Replacements in a minibinder against a Sphingobacterium transcriptional regulator

The target was a helix-turn-helix transcriptional regulator from Sphingobacterium.

Target sequence: MVQLSFTATYIINKIKFLRFVLGISAEQLSANISMSDSYISSVESMANKSQYPHAILIKIADVLGCTVRDFYPPDEILLENDGEYITKTIISLSNLEDVKKVLTGLIDDGYFSKSRAFEDITKYLHINGKPESTVVKKGLEWTIENGLLTMNDGKFIAG

Starting binder sequence: VSEEELRAKYEEAKRAIDDWGLVQQWKILFRRYLLRRRAGDEEGAERLAREGMAQLEEFLASQ

Predicted starting complex, target first:
């Protein structure tokens, strides 16, 4: 199991989360920062110790319409985890708890201010026709059970 | 193009559109506009505002 600093792992996960909410694939993000198509997915891999250099974080922030500071944990979390090396665990749409976080992020971003069919959601997350679609379906059921979304005529909407 | 004009047009377009990818592109452009203004890059901010307004007006005209 590869280890990385807490902060480097946090930054990678934050960027991955943000690209999910924005509907941007790893390949699209790589191209938008003028890197090879596999660059972002390579850094997101749990199989290596890759992390983003500062110059790349600047490019990513510009492309995503935010600041480099937005990728860092709050000071309280930094202090609690100062100097720690952790297993490089990266969020995945194959993990139900991570899907719940991503769906909550989409709700908070306003994605569900309009009705979305299941296929719309899986296309937006770039997982249409993939096994991750089953996990997202379970996550959507969770949102219904917890009153975060309602389903009308087979489509999902907030509020 | 003022911030208020751009914001109003964005909100109008957002209500009319189902393609959330386009909404995200417009949101990113608006955030970049705000960052340029805060940094004092008035020329860059103005270019982004004109680009944003043009894209939004083109979308709305196509409805």
């Amino acid at each position: 199991m590869v280890q990385l600093s807490f902060t480097a792992t946090y930054i990678i996960n934050k960027i991955k989360f943000l690209r999910f909410v924005l509907g941007i694939s790893a390949e699209q993000l790589s191209a938008n920062i003028s890197m090879s198509d596999s660059y972002i997915s390579s850094v997101e891999s749990m199989a290596n110790k890759s992390q983003y250099p500062h110059a790349i974080l600047i490019k990513i922030a510009d492309v995503l319409g935010c600041t480099v500071r937005d990728f860092y944990p709050p000071d309280e979390i930094l202090l609690e985890n100062d100097g720690e090396y952790i297993t490089k665990t990266i969020i995945s749409l194959s993990n139900l708890e991570d899907v719940k976080k991503v769906l909550t992020g989409l709700i908070d971003d306003g994605y569900f201010s309009k009705s979305r069919a299941f296929e719309d959601i899986t296309k937006y997350l770039h997982i249409n026709g993939k096994p991750e679609s089953t996990v997202v379906k379970k996550g959507l059921e969770w949102t219904i059970e917890n009153g975060l979304l309602t389903m009308n005529d087979g489509k999902f909407i907030a509020g | 193009v003022s911030e208020e004009e751009l914001r109003a047009k964005y909100e109008e377009a957002k209500r009319a559109i189902d393609d959330w990818g386009l909404v995200q592109q417009w949101k990113i452009l608006f955030r970049r506009y705000l960052l340029r203004r805060r940094a004092g890059d008035e020329e860059g901010a103005e270019r982004l505002a004109r680009e944003g307004m043009a894209q939004l007006e083109e979308f709305l005209a196509s409805q």

All structures and outcomes below reflect a computational model's view of the interface rather than laboratory measurements.

In trial 1, due to R15I and I28V in the starting binder, the predicted interaction was weakened. The backbone of R15, in helix 1, had hydrogen-bonded to target K114, while I28, in helix 2, had rested against target L64. The variant could not be placed reliably. Valine may have been too short to reach L64, although the replacements were not tested separately. The starting design remained the parent sequence, the best design so far and the basis of the next trial.

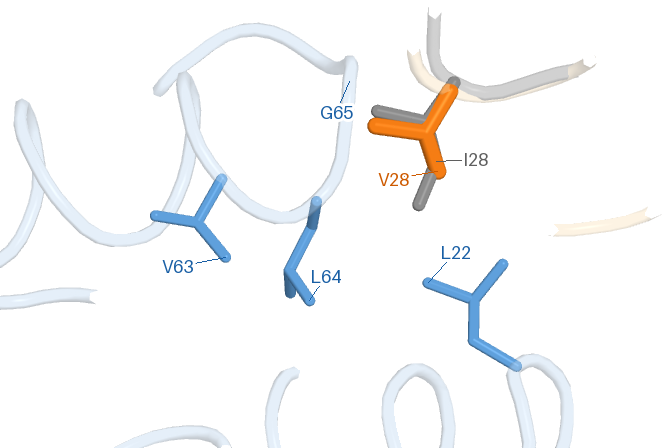
I28V, with the old side chain in gray, the new one in orange, and target L22, V63, L64 and G65 in blue. Throughout, dashed lines are the polar contacts of just the one model drawn; the text counts only contacts that most of the models share.

With A16L and K27R in trial 2, affinity was expected to increase greatly. Binder position 16 only grazed target K114 before and after. R27 kept the lysine's salt bridge to target D109 and added a hydrogen bond to that residue's backbone. Arginine's broad guanidinium group can engage several acceptors at once, which plausibly contributed to the gain. Both replacements entered the parent sequence.

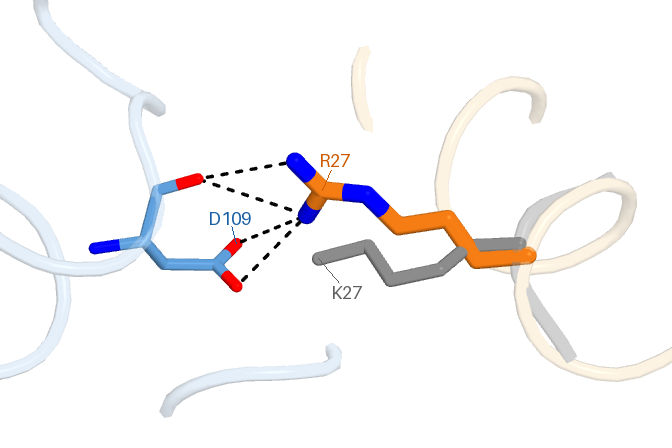
K27R beside target D109.

For trial 3, modeling suggested that with K14E, G21V and R27K the binder lost much of its affinity. No dependable pose emerged, and the variant was dropped. Binder K14 and G21 had only brushed target K114 and Y124, respectively, whereas R27 had held both the side chain and backbone of target D109. Losing the arginine was a likely cause, though the charge reversal or added bulk could also have mattered.

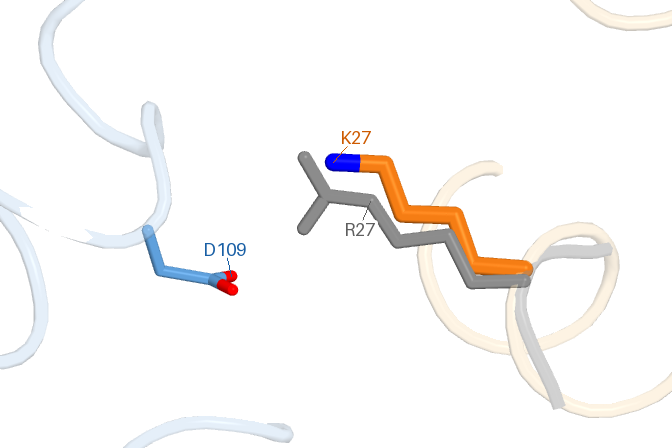
R27K beside target D109.

Due to W20G and R36H in trial 4, the modeled interaction was severely undermined, and the parent sequence stood. Binder W20 had hydrogen-bonded to target D109 and packed against G110, Y111, R116 and Y124, while binder R36 had scarcely reached target D62. The variant's placement was uncertain. Glycine removes the entire aromatic surface and tends to destabilize helices, so it was the more likely cause.

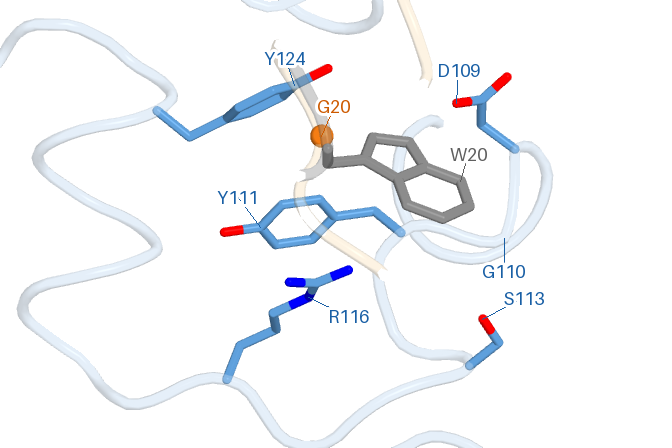
W20G overlaid on the parent pose, with target D109, G110, Y111, R116 and Y124.

With R15W and W20F in trial 5, affinity was predicted to rise, and both were carried forward. W15 preserved the backbone hydrogen bond to target K114. F20 still lay against target G110, Y111 and Y124, but gave up the D109 hydrogen bond and the R116 contact. Meanwhile, binder D18 gained a salt bridge to target K114. The smaller ring apparently sufficed for this patch, and the new charge pair may have supplied the gain.

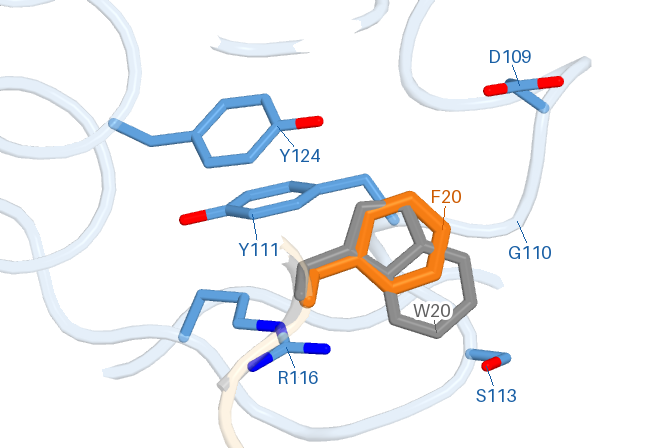
W20F among target D109, G110, Y111, R116 and Y124.

Modeling of Q24V and R32T in trial 6 indicated a large loss of affinity, with no clear binding arrangement. Binder Q24 had hydrogen-bonded to target D109, Y124 and the V21 backbone while leaning on L22. Binder R32 had held target D62 through a salt bridge and a bond to its backbone. Valine has no polar group and threonine is short and neutral, so they probably could not reproduce these contacts. Neither was kept.

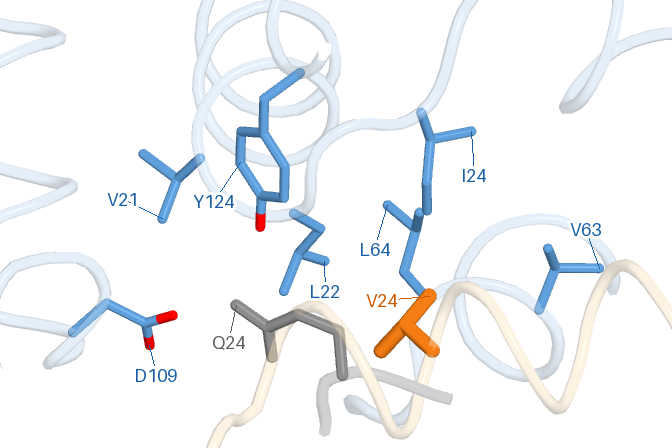
Q24V near target V21, L22, D109 and Y124.

In trial 7, owing to F20W and G21R, the predicted interaction was much weaker, and the pair was discarded. The packing of binder F20 on target G110, Y111 and Y124 gave way to an unresolved interface. Tryptophan had been accommodated earlier, which cast suspicion on G21R. A long arginine may not have fitted where glycine had sat near target Y124.

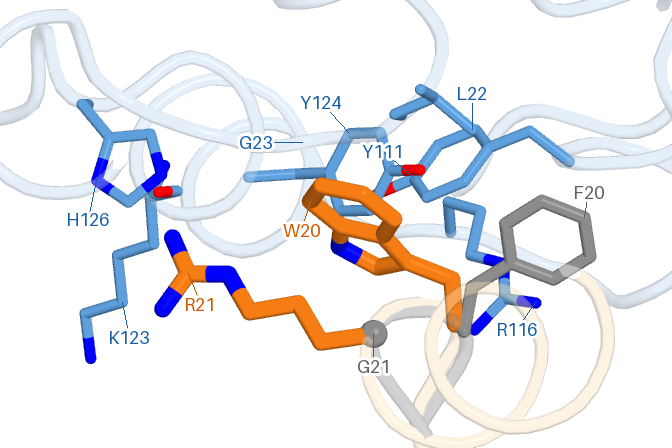
F20W and G21R overlaid on the parent pose, with target L22, Y111, R116 and Y124.

With R31L and L35E in trial 8, affinity was expected to fall sharply, leaving the parent sequence unchanged. Binder R31 had lain against target G65 and hydrogen-bonded to the L64 and G65 backbone, and binder L35 had covered target C66. The variant lacked a trustworthy pose. Leucine's side chain cannot donate hydrogen bonds, and glutamate put a charge at a nonpolar contact, so either could have been responsible.

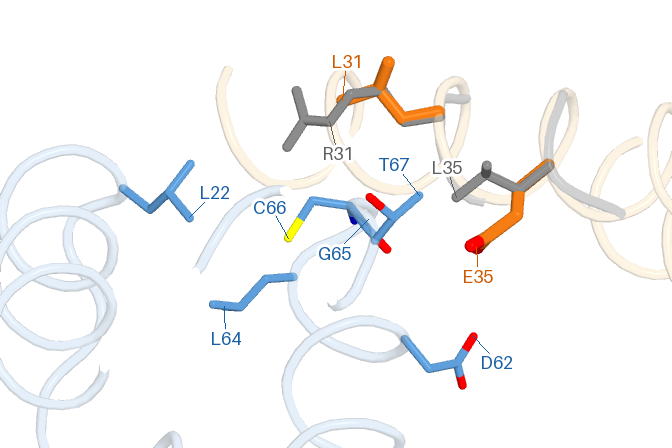
R31L and L35E overlaid on the parent pose, with target L64, G65, C66 and T67.

In trial 9, modeling suggested that after K14F and R36K the binder lost substantial affinity and had no well-defined position. Both were rejected. Binder K14 had made only glancing contact with target K114, but R36 by now formed a salt bridge with target D62. Lysine kept the charge, so arginine's reach may have mattered, although an effect of K14F was not excluded.

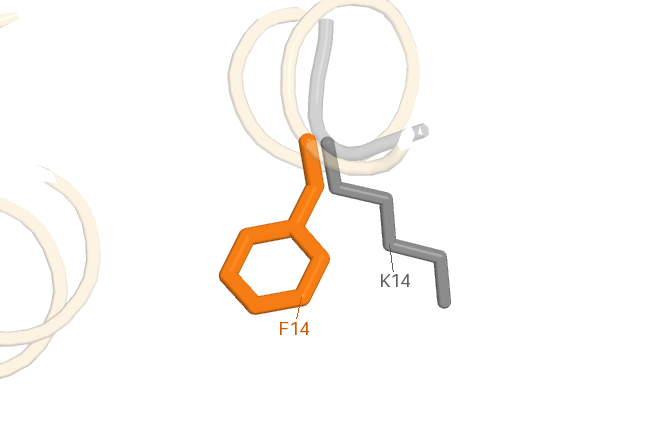
K14F overlaid on the parent pose, with no target residue close enough to draw.

Due to G21E, Q24G and R31F in trial 10, the computed interaction deteriorated markedly, and none was retained. The variant, which could not be positioned with confidence, lacked both the Q24 amide that had linked target V21, D109 and Y124 and the R31 group that had bonded to target L64 and G65. These losses offered a sufficient explanation, leaving the effect of glutamate near target Y124 unknown.

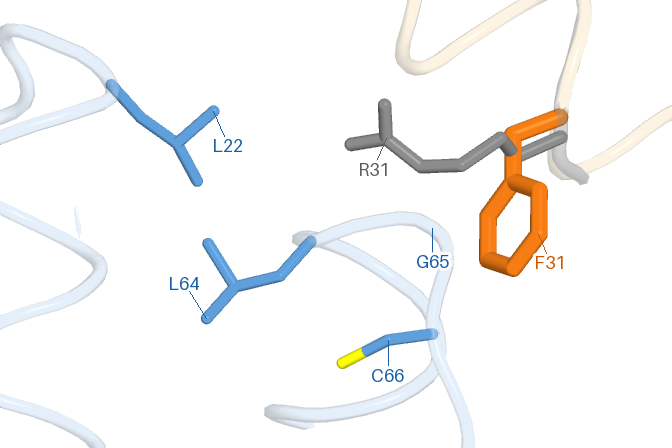
R31F overlaid on the parent pose, with target L22, L64, G65 and C66.

With L16Q and I28L in trial 11, predicted affinity dropped steeply, and the parent sequence was kept. Binder L16 had only skimmed target K114, and I28 had packed against target L64. The new contacts could not be established. Together with trial 1, this hinted that the site favored isoleucine's particular shape, but both trials included a second replacement.

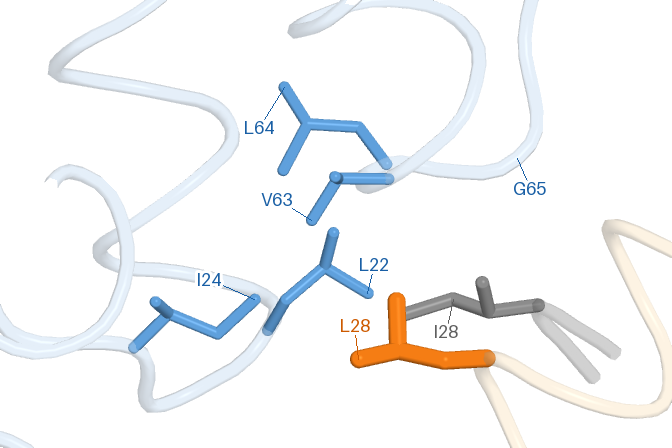
I28L near target L22, I24, V63, L64 and G65.

Modeling of trial 12 suggested that I17Q, Q24M and R27Y cost the binder much of its affinity, and they were set aside. No reliable complex was obtained. Binder I17 had bonded to target K114 through its backbone, whereas Q24 and R27 had both engaged target D109. Methionine lacks glutamine's hydrogen-bond donor and tyrosine lacks arginine's charge, which probably disrupted this polar cluster.

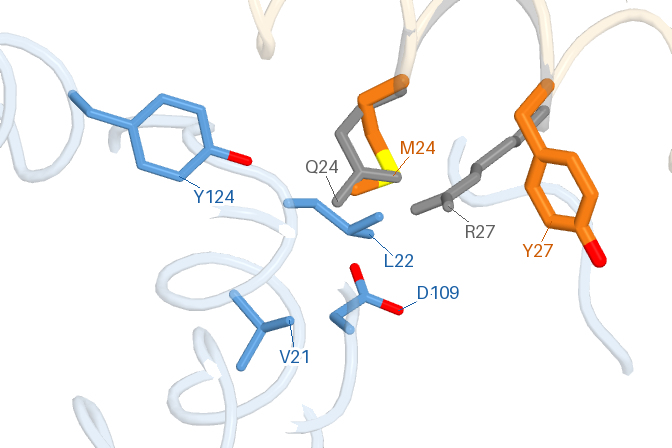
Q24M and R27Y overlaid on the parent pose, with target V21, L22, D109 and Y124.

Due to I17S and Q25A in trial 13, the predicted interaction was reinforced, and both joined the parent sequence. S17 kept the backbone hydrogen bond to target K114, and binder position 25 made no persistent target contact in either form. These contacts did not explain the gain. Serine may have suited the loop, or alanine may have stabilized helix 2.

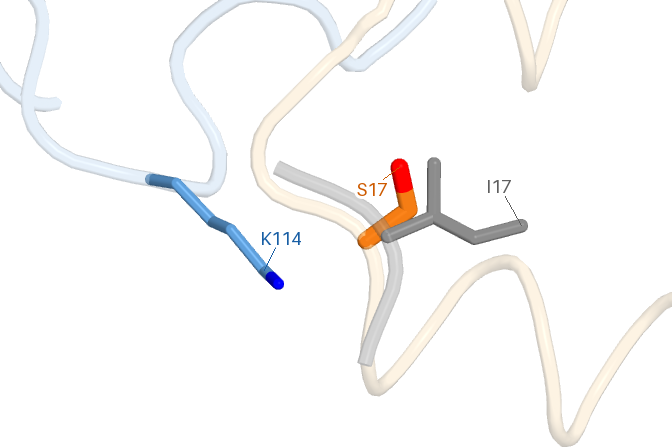
I17S beside target K114.

With R7E and L56V in trial 14, affinity was expected to decrease greatly, so neither was adopted. Binder R7, in helix 1, and L56, in helix 3, had made no lasting contact with the target, yet the variant's pose became uncertain. An indirect effect on the binder's fold or charge was possible.

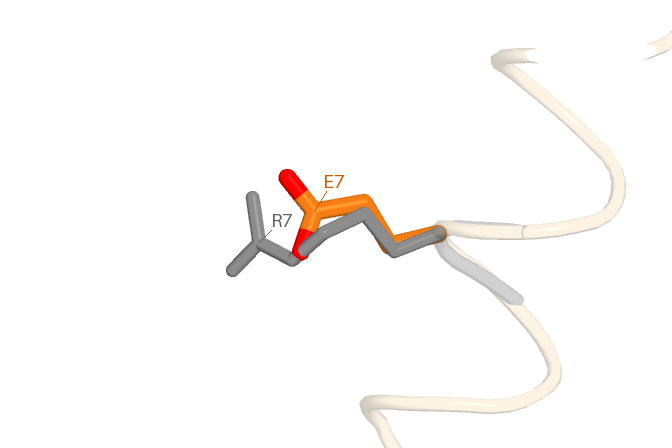
R7E overlaid on the parent pose, with no target residue close enough to draw.

In trial 15, modeling suggested that with K14Y, W15R and L56V the binder gained affinity, and this variant became the parent sequence. Y14 remained marginal to target K114, R15 kept the backbone bond to it, and V56 had no stable target contact. Elsewhere, binder R31 regained hydrogen bonds to the backbone of target L64 and G65, perhaps through a small shift in pose. The tolerance of L56V here pointed to R7E as the likelier problem in trial 14.

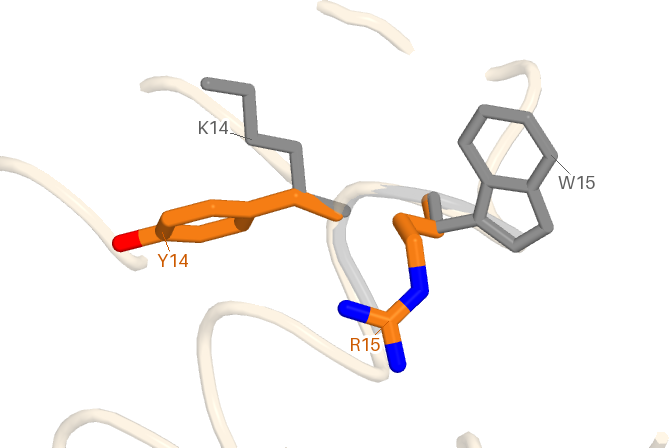
W15R and K14Y, with no target residue close enough to draw.

Owing to S17Q and R31L in trial 16, the modeled interaction was strongly impaired, with no settled pose, and the pair was dropped. The backbone bond from binder S17 to target K114 could in principle have survived, but leucine could not replace the bonds from binder R31 to target L64 and G65. This agreed with trials 8 and 10, although Q17 had also been present in the loss in trial 12.

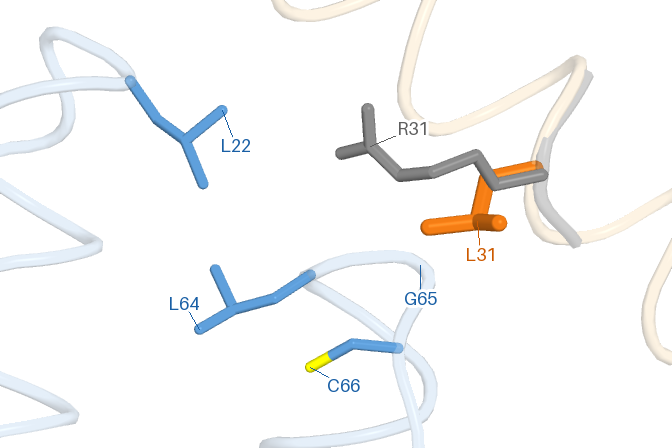
R31L overlaid on the parent pose, with target L22, L64, G65 and C66.

With L16A, F20W and R27K in trial 17, predicted affinity decreased greatly, and these reversions were not kept. A16, like leucine, hardly met target K114. W20 retained the aromatic packing and restored a hydrogen bond to target D109, but K27 scarcely reached D109, whose backbone R27 had bonded. Binder I28 also lost its contact with target L22, and binder R32 its bond to the target D62 backbone, suggesting that helix 2 sat less snugly.

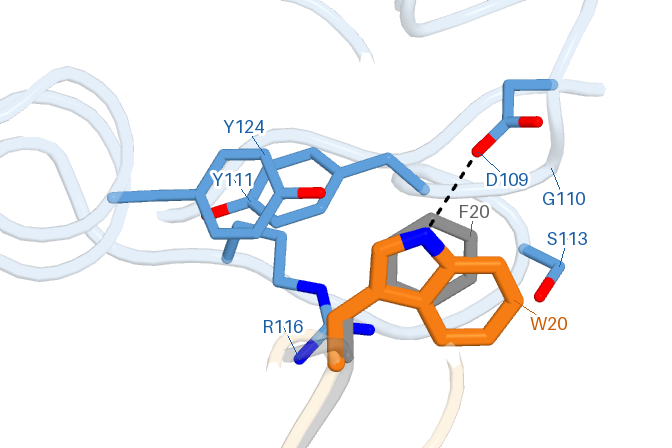
F20W among target D109, G110, Y111, R116 and Y124.

The best design overall came from trial 15 and differed from the start by K14Y, A16L, I17S, W20F, Q25A, K27R and L56V. Its interface was modeled with confidence, and it was predicted to bind far better than the starting design.

Final binder sequence: VSEEELRAKYEEAYRLSDDFGLVQAWRILFRRYLLRRRAGDEEGAERLAREGMAQVEEFLASQ

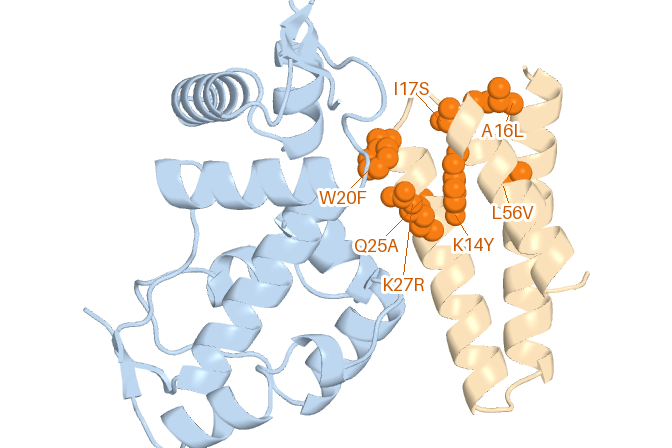
The final complex, with the target in pale blue, the binder in pale orange, and side chains that differ from the start as orange spheres.

Overall, the predictions favored an interface carried by binder helix 2. Its nonpolar contacts came from an aromatic residue at position 20, preferably phenylalanine, against target G110, Y111 and Y124, isoleucine at 28 against target L22 and L64, and leucine at 35 against target C66. Its polar contacts came from glutamine at 24, bridging target V21 and D109, and from arginines at 27 for target D109, at 31 for the target L64 and G65 backbone, and at 32 and 36 for target D62. Ahead of this helix, binder D18 paired with target K114 and made a backbone bond to target R116. Binder positions 15 and 17 held K114 through their backbones and accepted more than one side chain.

The predictions disfavored variants that removed the ring at 20, enlarged G21, replaced Q24 or the helix 2 arginines at the interface (even with lysine at 27 or 36), reshaped I28, or placed glutamate at 7 or 35. Because every trial combined replacements, these preferences for individual positions remained inferences.